The target was RPABC3, a subunit of DNA-directed RNA polymerases I, II and III, from Chlamydomonadales.

Target sequence: MARSQPILFEDVFDVVDKDPDGKKFDSVSRFVCHSDLYEMDLHIDLNTELFPLQRNDKFSLVLAWTLNLDATPGSEKYDAEFPAISGRRTLMDNYDYVMYGKVFKYKDNNMKVEVYISFGGLLMKLAGDPAKLEPIEVDSNVYLLLKKL

Starting minibinder: MSREYRVKIPELPEDDERFPSGDAVILVRDRETGKAKVYYYKVTVENNEARIKESVAELSEEELEKLIELLEESAKDPKKFEKVREYLEKILKR

A model of the two together, with the target as the first chain:
Amino acid sequence: MARSQPILFEDVFDVVDKDPDGKKFDSVSRFVCHSDLYEMDLHIDLNTELFPLQRNDKFSLVLAWTLNLDATPGSEKYDAEFPAISGRRTLMDNYDYVMYGKVFKYKDNNMKVEVYISFGGLLMKLAGDPAKLEPIEVDSNVYLLLKKL
Amino acid sequence: MSREYRVKIPELPEDDERFPSGDAVILVRDRETGKAKVYYYKVTVENNEARIKESVAELSEEELEKLIELLEESAKDPKKFEKVREYLEKILKR
């Protein structure tokens, strides 16, 4: 199947808790999040100076294998509020926070899959329906893109 | 600017206790200025603790273009991440 989309996973999360074990880092917080639509659970470390979140905030999350938009000729997307970076359109044009990391583990846990991603020591665990998480491959590099809603 | 943190590594499931030491690259667009910033994290793991060195720079459009180009090359060929590292270190020293 030819790949026509950069996106491996996309969902909207609500912040359930912030630093449930107390804050250990000046600029990094750990968030517990949940998506009602796809019943996904997310634990994620984020730099809160860069992407401020608090309990009950809602945000969009994308995992992508490339920032390049899959083009039809002349395809330009999502530039109404932000100028294009570098004069070309990329997926990050519509997001506020981008991290580059590596998928290092899958864990099968009784009808659910847990995917673990490291962004240089900032950790992410995404858990839920295997069908939604299947496109995410162990040992692959991925971009995480966030936008506060 | 740079800062250094020490943090206890959260307990992971039994068979992934070792997460990779490495580099993190965080790109953001400052909504107030419209300018891009990069946060570069170097992580060293020692005795169940992570030492995280955080370095920060504001990026010109040209610098952001080059960094994205290098990240895309690294996504296709992991050996090319060294080029990303070299470029970031150059930016962070200016």

All structures and binding effects described here, however plausible, were computed rather than measured.

The first candidate made the swaps Ile26Lys + Leu64Phe in the starting binder, the initial reference. Ile26, on strand 2, had rested against target Tyr97 and Met99, and Leu64, on helix 1, against target Ile85. The candidate was predicted to bind far worse. No reliable pose emerged, though burying a charge among nonpolar side chains was a plausible cost.

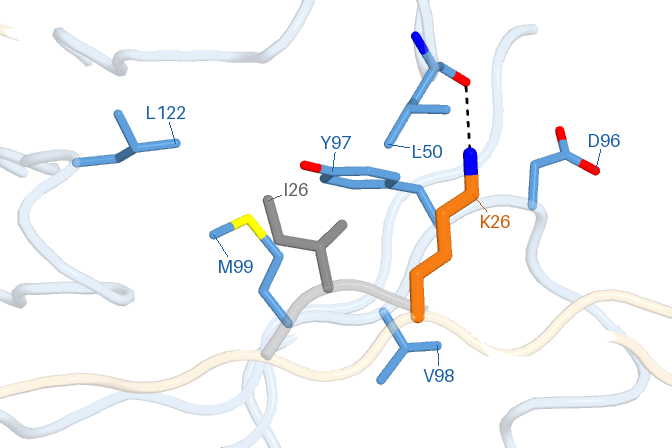
Ile26Lys near target Tyr97 and Met99, with the old side chain gray, the new one orange and target residues blue. The close-ups each come from a single predicted structure, whose polar contacts are dashed; the text goes by what most predictions agree on, which may be fewer bonds.

Arg3Trp + Arg31Met + Leu64Arg replaced two arginines that had formed salt bridges with target Glu49 and Asp96, respectively, and the leucine beside target Ile85. This binder was predicted to bind much more weakly. Its placement was uncertain, but neither tryptophan nor methionine could have preserved a salt bridge.

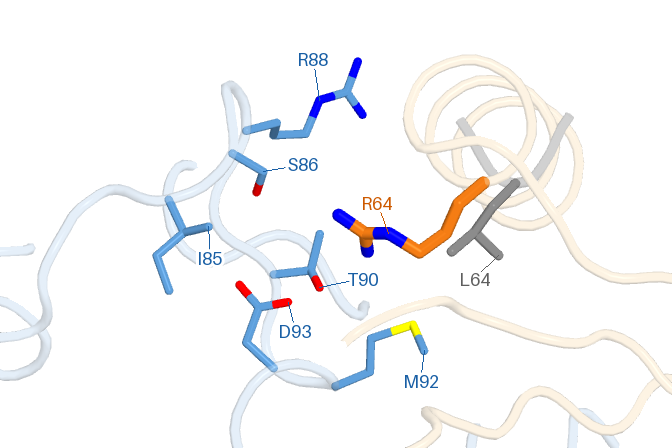
Leu64Arg near target Ile85, Arg88 and Met92.

In Arg29Glu + Arg31Ile + Leu64Ser, the contacts at stake were those of Arg29 with target Phe82 and Ile85, Arg31 with target Asp96, and Leu64 with target Ile85. Predicted binding was far worse, with no trustworthy pose. Losing two positive charges and adding a negative one near target Asp96 may have contributed.

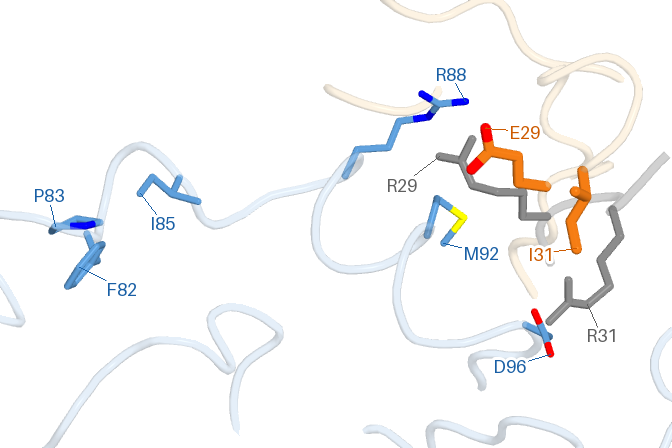
Arg29Glu + Arg31Ile near target Phe82, Ile85 and Asp96.

Pro10Trp + Asp15Arg altered the loop after strand 1, where Pro10 had lain against target Arg30 and Asp15 had paired with target Lys105. The candidate was predicted to bind worse. Tryptophan kept the Arg30 contact and reached target His43, Leu123, Met124 and Lys125, but the arginine found no steady partner. The added packing apparently could not repay a lost salt bridge and lost contacts elsewhere.

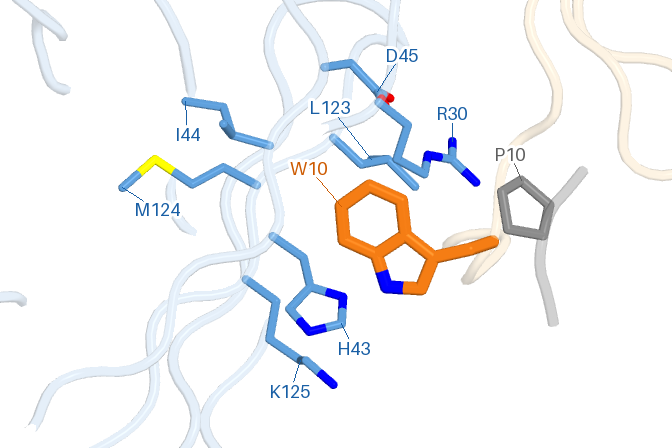
Pro10Trp near target Arg30, His43 and Leu123.

Next came Tyr5Phe + Asp16Ser + Ala36Ile. Tyr5, on strand 1, had hydrogen-bonded to target Ser27, Asp16 had grazed target Phe104 and Lys105, and Ala36 had no steady contact. Predicted to bind better, this candidate became the reference. Phe5 settled against target Val28, Ile36 brushed target Met92, and Ser16 had no lasting partner, while binder Arg3 took over hydrogen bonding to target Ser27. Extra nonpolar contact may have helped, though no swap was isolated.

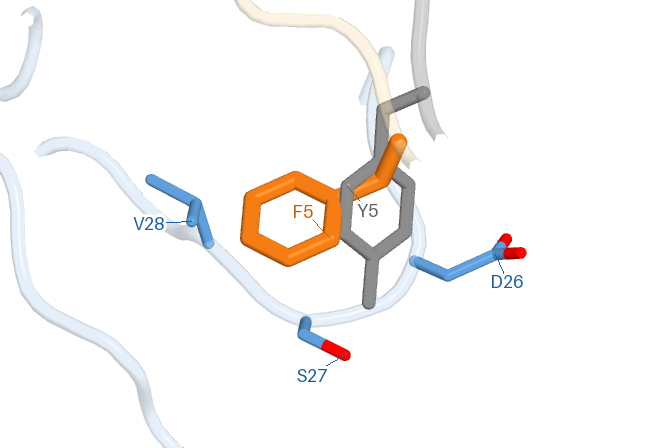
Tyr5Phe near target Ser27 and Val28.

Glu11Pro + Phe19Gln changed two loop residues: Glu11 had made no steady contact, and Phe19 had leaned on target Gly121 and Leu123. The result was predicted to bind more tightly, and both swaps were carried forward. Pro11 skimmed target Arg30, and Gln19 lay against target Phe104 and Leu123. These contacts explained little, although proline may have stiffened the loop.

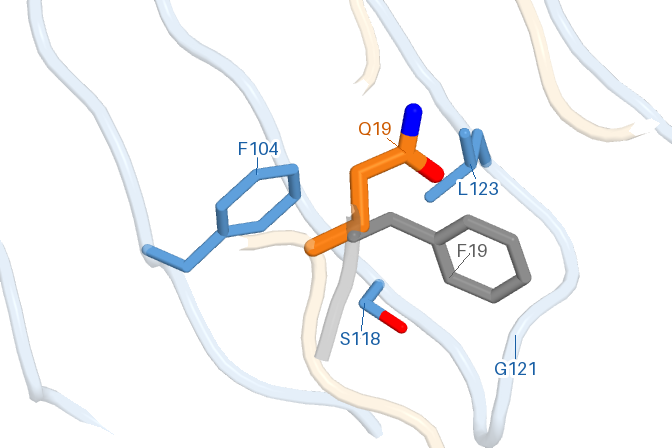
Phe19Gln near target Phe104, Gly121 and Leu123.

Gln19Met + Leu27Ala replaced that glutamine and a strand 2 leucine that had touched target Met92 and paired its backbone with target Val98. This version was predicted to bind far more weakly. Ala27 kept the backbone bond but lost the packing, and Met19 had no stable contact. Strand pairing probably needed side-chain support.

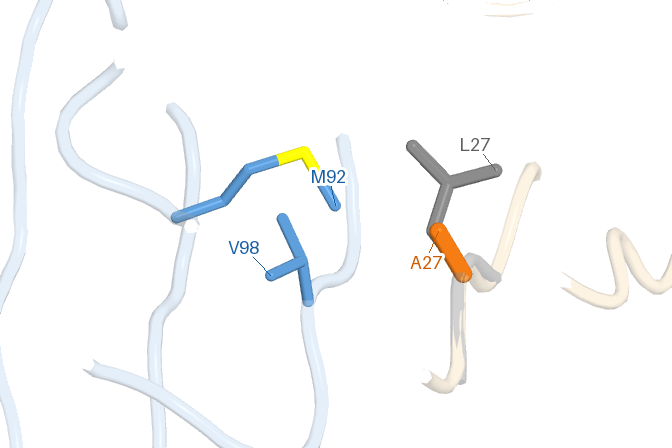
Leu27Ala near target Met92 and Val98.

Glu17Arg + Leu27Ile + Ser74Arg changed the same leucine, a loop glutamate at the fringe of target Lys105, and a helix 1 serine hydrogen-bonded to target Tyr100. The candidate was predicted to bind far worse. Without a dependable pose, charge repulsion at binder position 17, altered branching at 27 and crowding at 74 remained guesses.

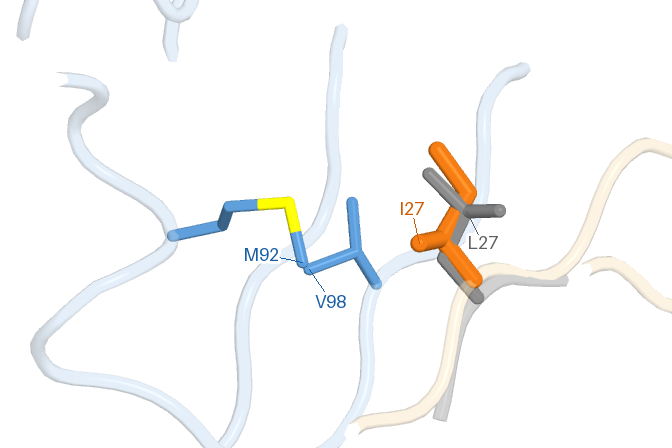
Leu27Ile near target Met92 and Val98.

In Arg18Asp + Pro20Gln + Val43Ile, the old Arg18 had lacked a steady partner, Pro20 had touched target Phe104 and bonded through its backbone to target Ser118, and Val43, on strand 3, had met target Gly120. This candidate was predicted to bind better and became the reference. Ile43 covered target Gly121 and Leu122, Gln20 made only glancing contacts, and Asp18 stayed free. Binder Pro13 gained packing against target Phe104, Lys105 and Tyr116, suggesting a better-seated loop.

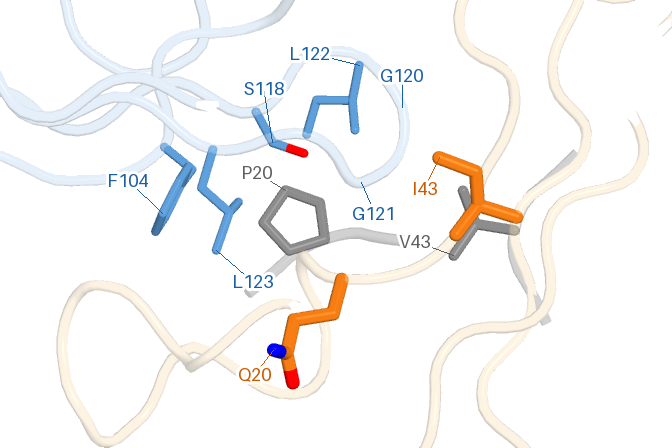
Val43Ile + Pro20Gln near target Phe104, Gly121 and Leu122.

Arg3Ala + Asp23Asn + Ala24Met involved the arginine paired with target Glu49 and two strand 2 residues lightly touching target Gly120. It was predicted to bind much more weakly. Met24 pressed against target Gly120 and Leu122, and Asn23 changed little, but the salt bridge vanished, as did the backbone bond between binder Gly22 and target Gly120. Those polar links probably outweighed the new packing.

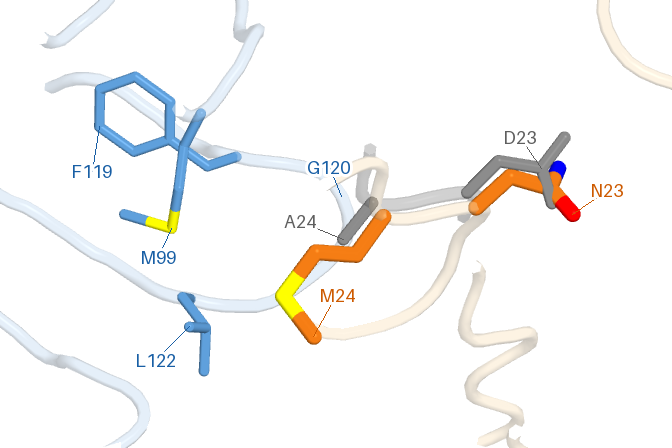
Ala24Met + Asp23Asn near target Phe119, Gly120 and Leu122.

Gln19Ser + Ser21Leu + Ser74His followed. In the reference, Gln19 touched target Phe104 and bonded through its backbone to target Ser118, Ser21 grazed target Gly120 and Gly121, and Ser74 bonded to target Tyr100. The candidate was predicted to bind worse. His74 kept its hydrogen bond and added packing, and Leu21 remained peripheral. Ser19 lost both contacts, making it the likelier cause.

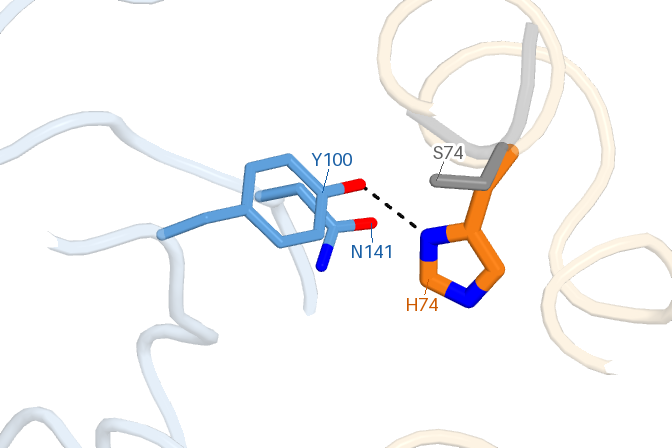
Ser74His near target Tyr100 and Asn141.

With Arg6Tyr + Arg29Lys, two very different arginines were replaced. Arg6 had only brushed target Phe25, whereas Arg29 had formed a salt bridge with target Asp93 and hydrogen bonds to the backbone of target Met92, Tyr95 and Asp96. Predicted binding was far weaker. Tyr6 stayed marginal, Lys29 bonded only to the backbone of target Asp93, and binder Pro13 lost packing. Lysine kept the charge but apparently could not reproduce the network of arginine's broad guanidinium group.

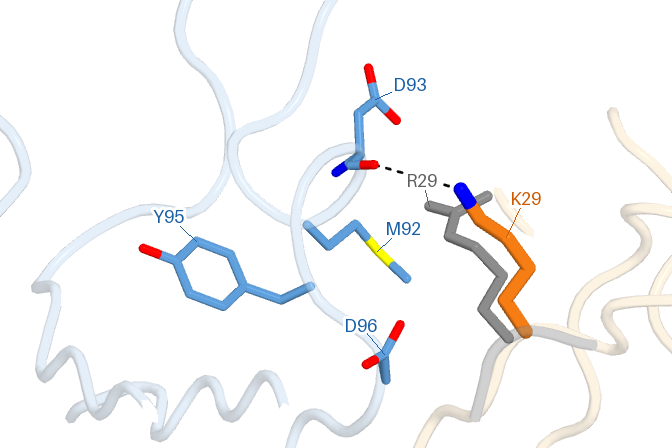
Arg29Lys near target Met92, Asp93, Tyr95 and Asp96.

Pro13Leu + Leu64Phe exchanged a proline nestled among target Phe104, Lys105, Lys107 and Tyr116, and a leucine just reaching target Met92. This binder was predicted to bind worse. Phe64 met that methionine more fully, but Leu13 lay against target Arg30 and Leu123 instead. Proline's rigid ring had probably helped position the loop.

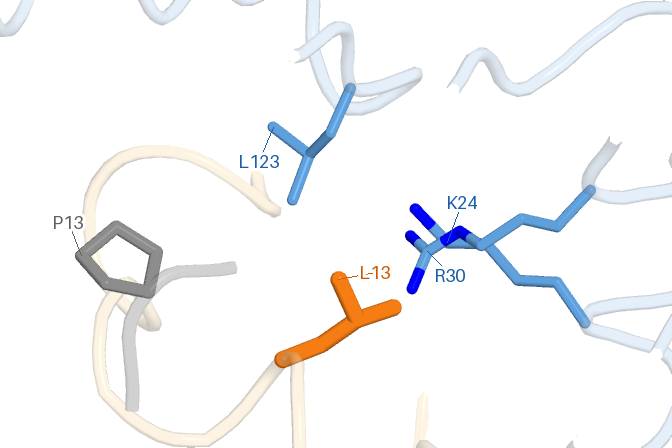
Pro13Leu near target Arg30 and Leu123, with the old binder laid onto the new pose.

Val25Gly + Tyr41Met altered strands 2 and 3, where Val25 had paired its backbone with target Tyr100 and Tyr41 had hydrogen-bonded to target Asn47. The candidate was predicted to bind more weakly. Both bonds gave way to faint contacts. Glycine may have loosened the strand, and methionine lacked tyrosine's hydroxyl.

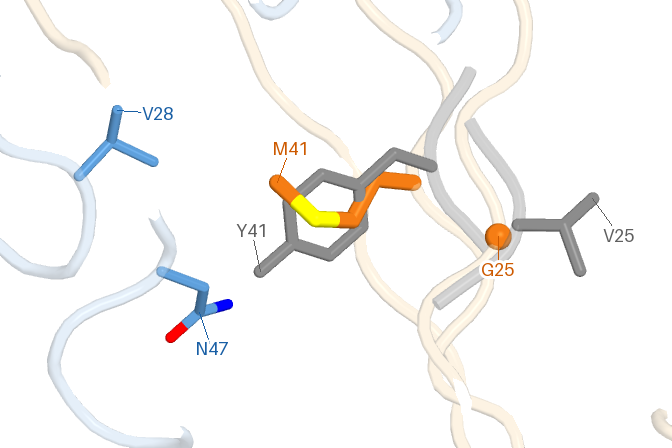
Val25Gly + Tyr41Met, shown with target Val28 and Asn47.

Ile9Pro + Leu27Phe + Tyr39Phe changed residues that had rested on target Leu123, Met92 and Leu50, respectively. It was predicted to bind worse. Both phenylalanines preserved the old contacts, and Phe27 added packing against target Val98. Pro9 made only light contact, however, and binder Pro10 and Leu12 lost interactions with target Arg30, suggesting a disturbed loop.

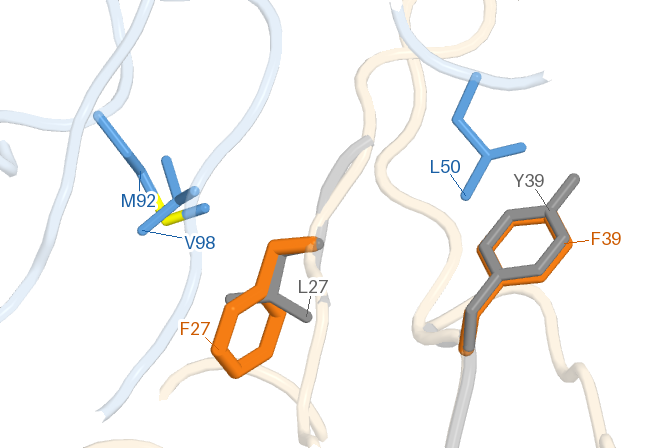
Leu27Phe + Tyr39Phe near target Leu50, Met92 and Val98.

The best design was therefore the ninth candidate, carrying Tyr5Phe + Glu11Pro + Asp16Ser + Arg18Asp + Phe19Gln + Pro20Gln + Ala36Ile + Val43Ile. It was predicted to bind far better than the start, with a confidently modelled interface.

Final sequence: MSREFRVKIPPLPEDSEDQQSGDAVILVRDRETGKIKVYYYKITVENNEARIKESVAELSEEELEKLIELLEESAKDPKKFEKVREYLEKILKR

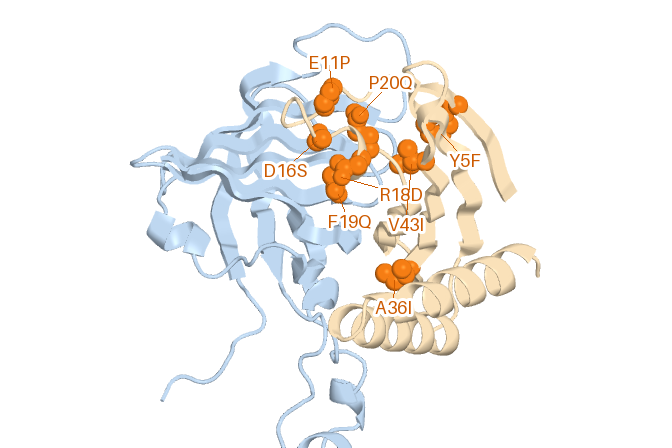
The final complex, with the target pale blue, the binder pale orange and side chains that differ from the start as orange spheres.

Overall, the predictions favored a binder strand whose backbone paired with target Asp96, Val98, Tyr100 and Gly120, supported by aliphatic side chains at binder positions 26 and 27. Around it they favored complementary charges: binder Arg3, Arg29 and Arg31 facing target Glu49, Asp93 and Asp96, and binder Asp15 facing target Lys105. The binder's loop did best with Pro13 and Gln19 against target Phe104, while its Tyr41, Glu72 and Ser74 supplied hydrogen bonds and its Ile43, Leu71 and Phe81 supplied nonpolar packing.

Because swaps always came in groups, these individual preferences remained inferences. The predictions argued against removing salt bridges, substituting lysine for binder Arg29, putting charge or glycine in the strand's nonpolar middle, and adding bulk at the expense of established polar contacts.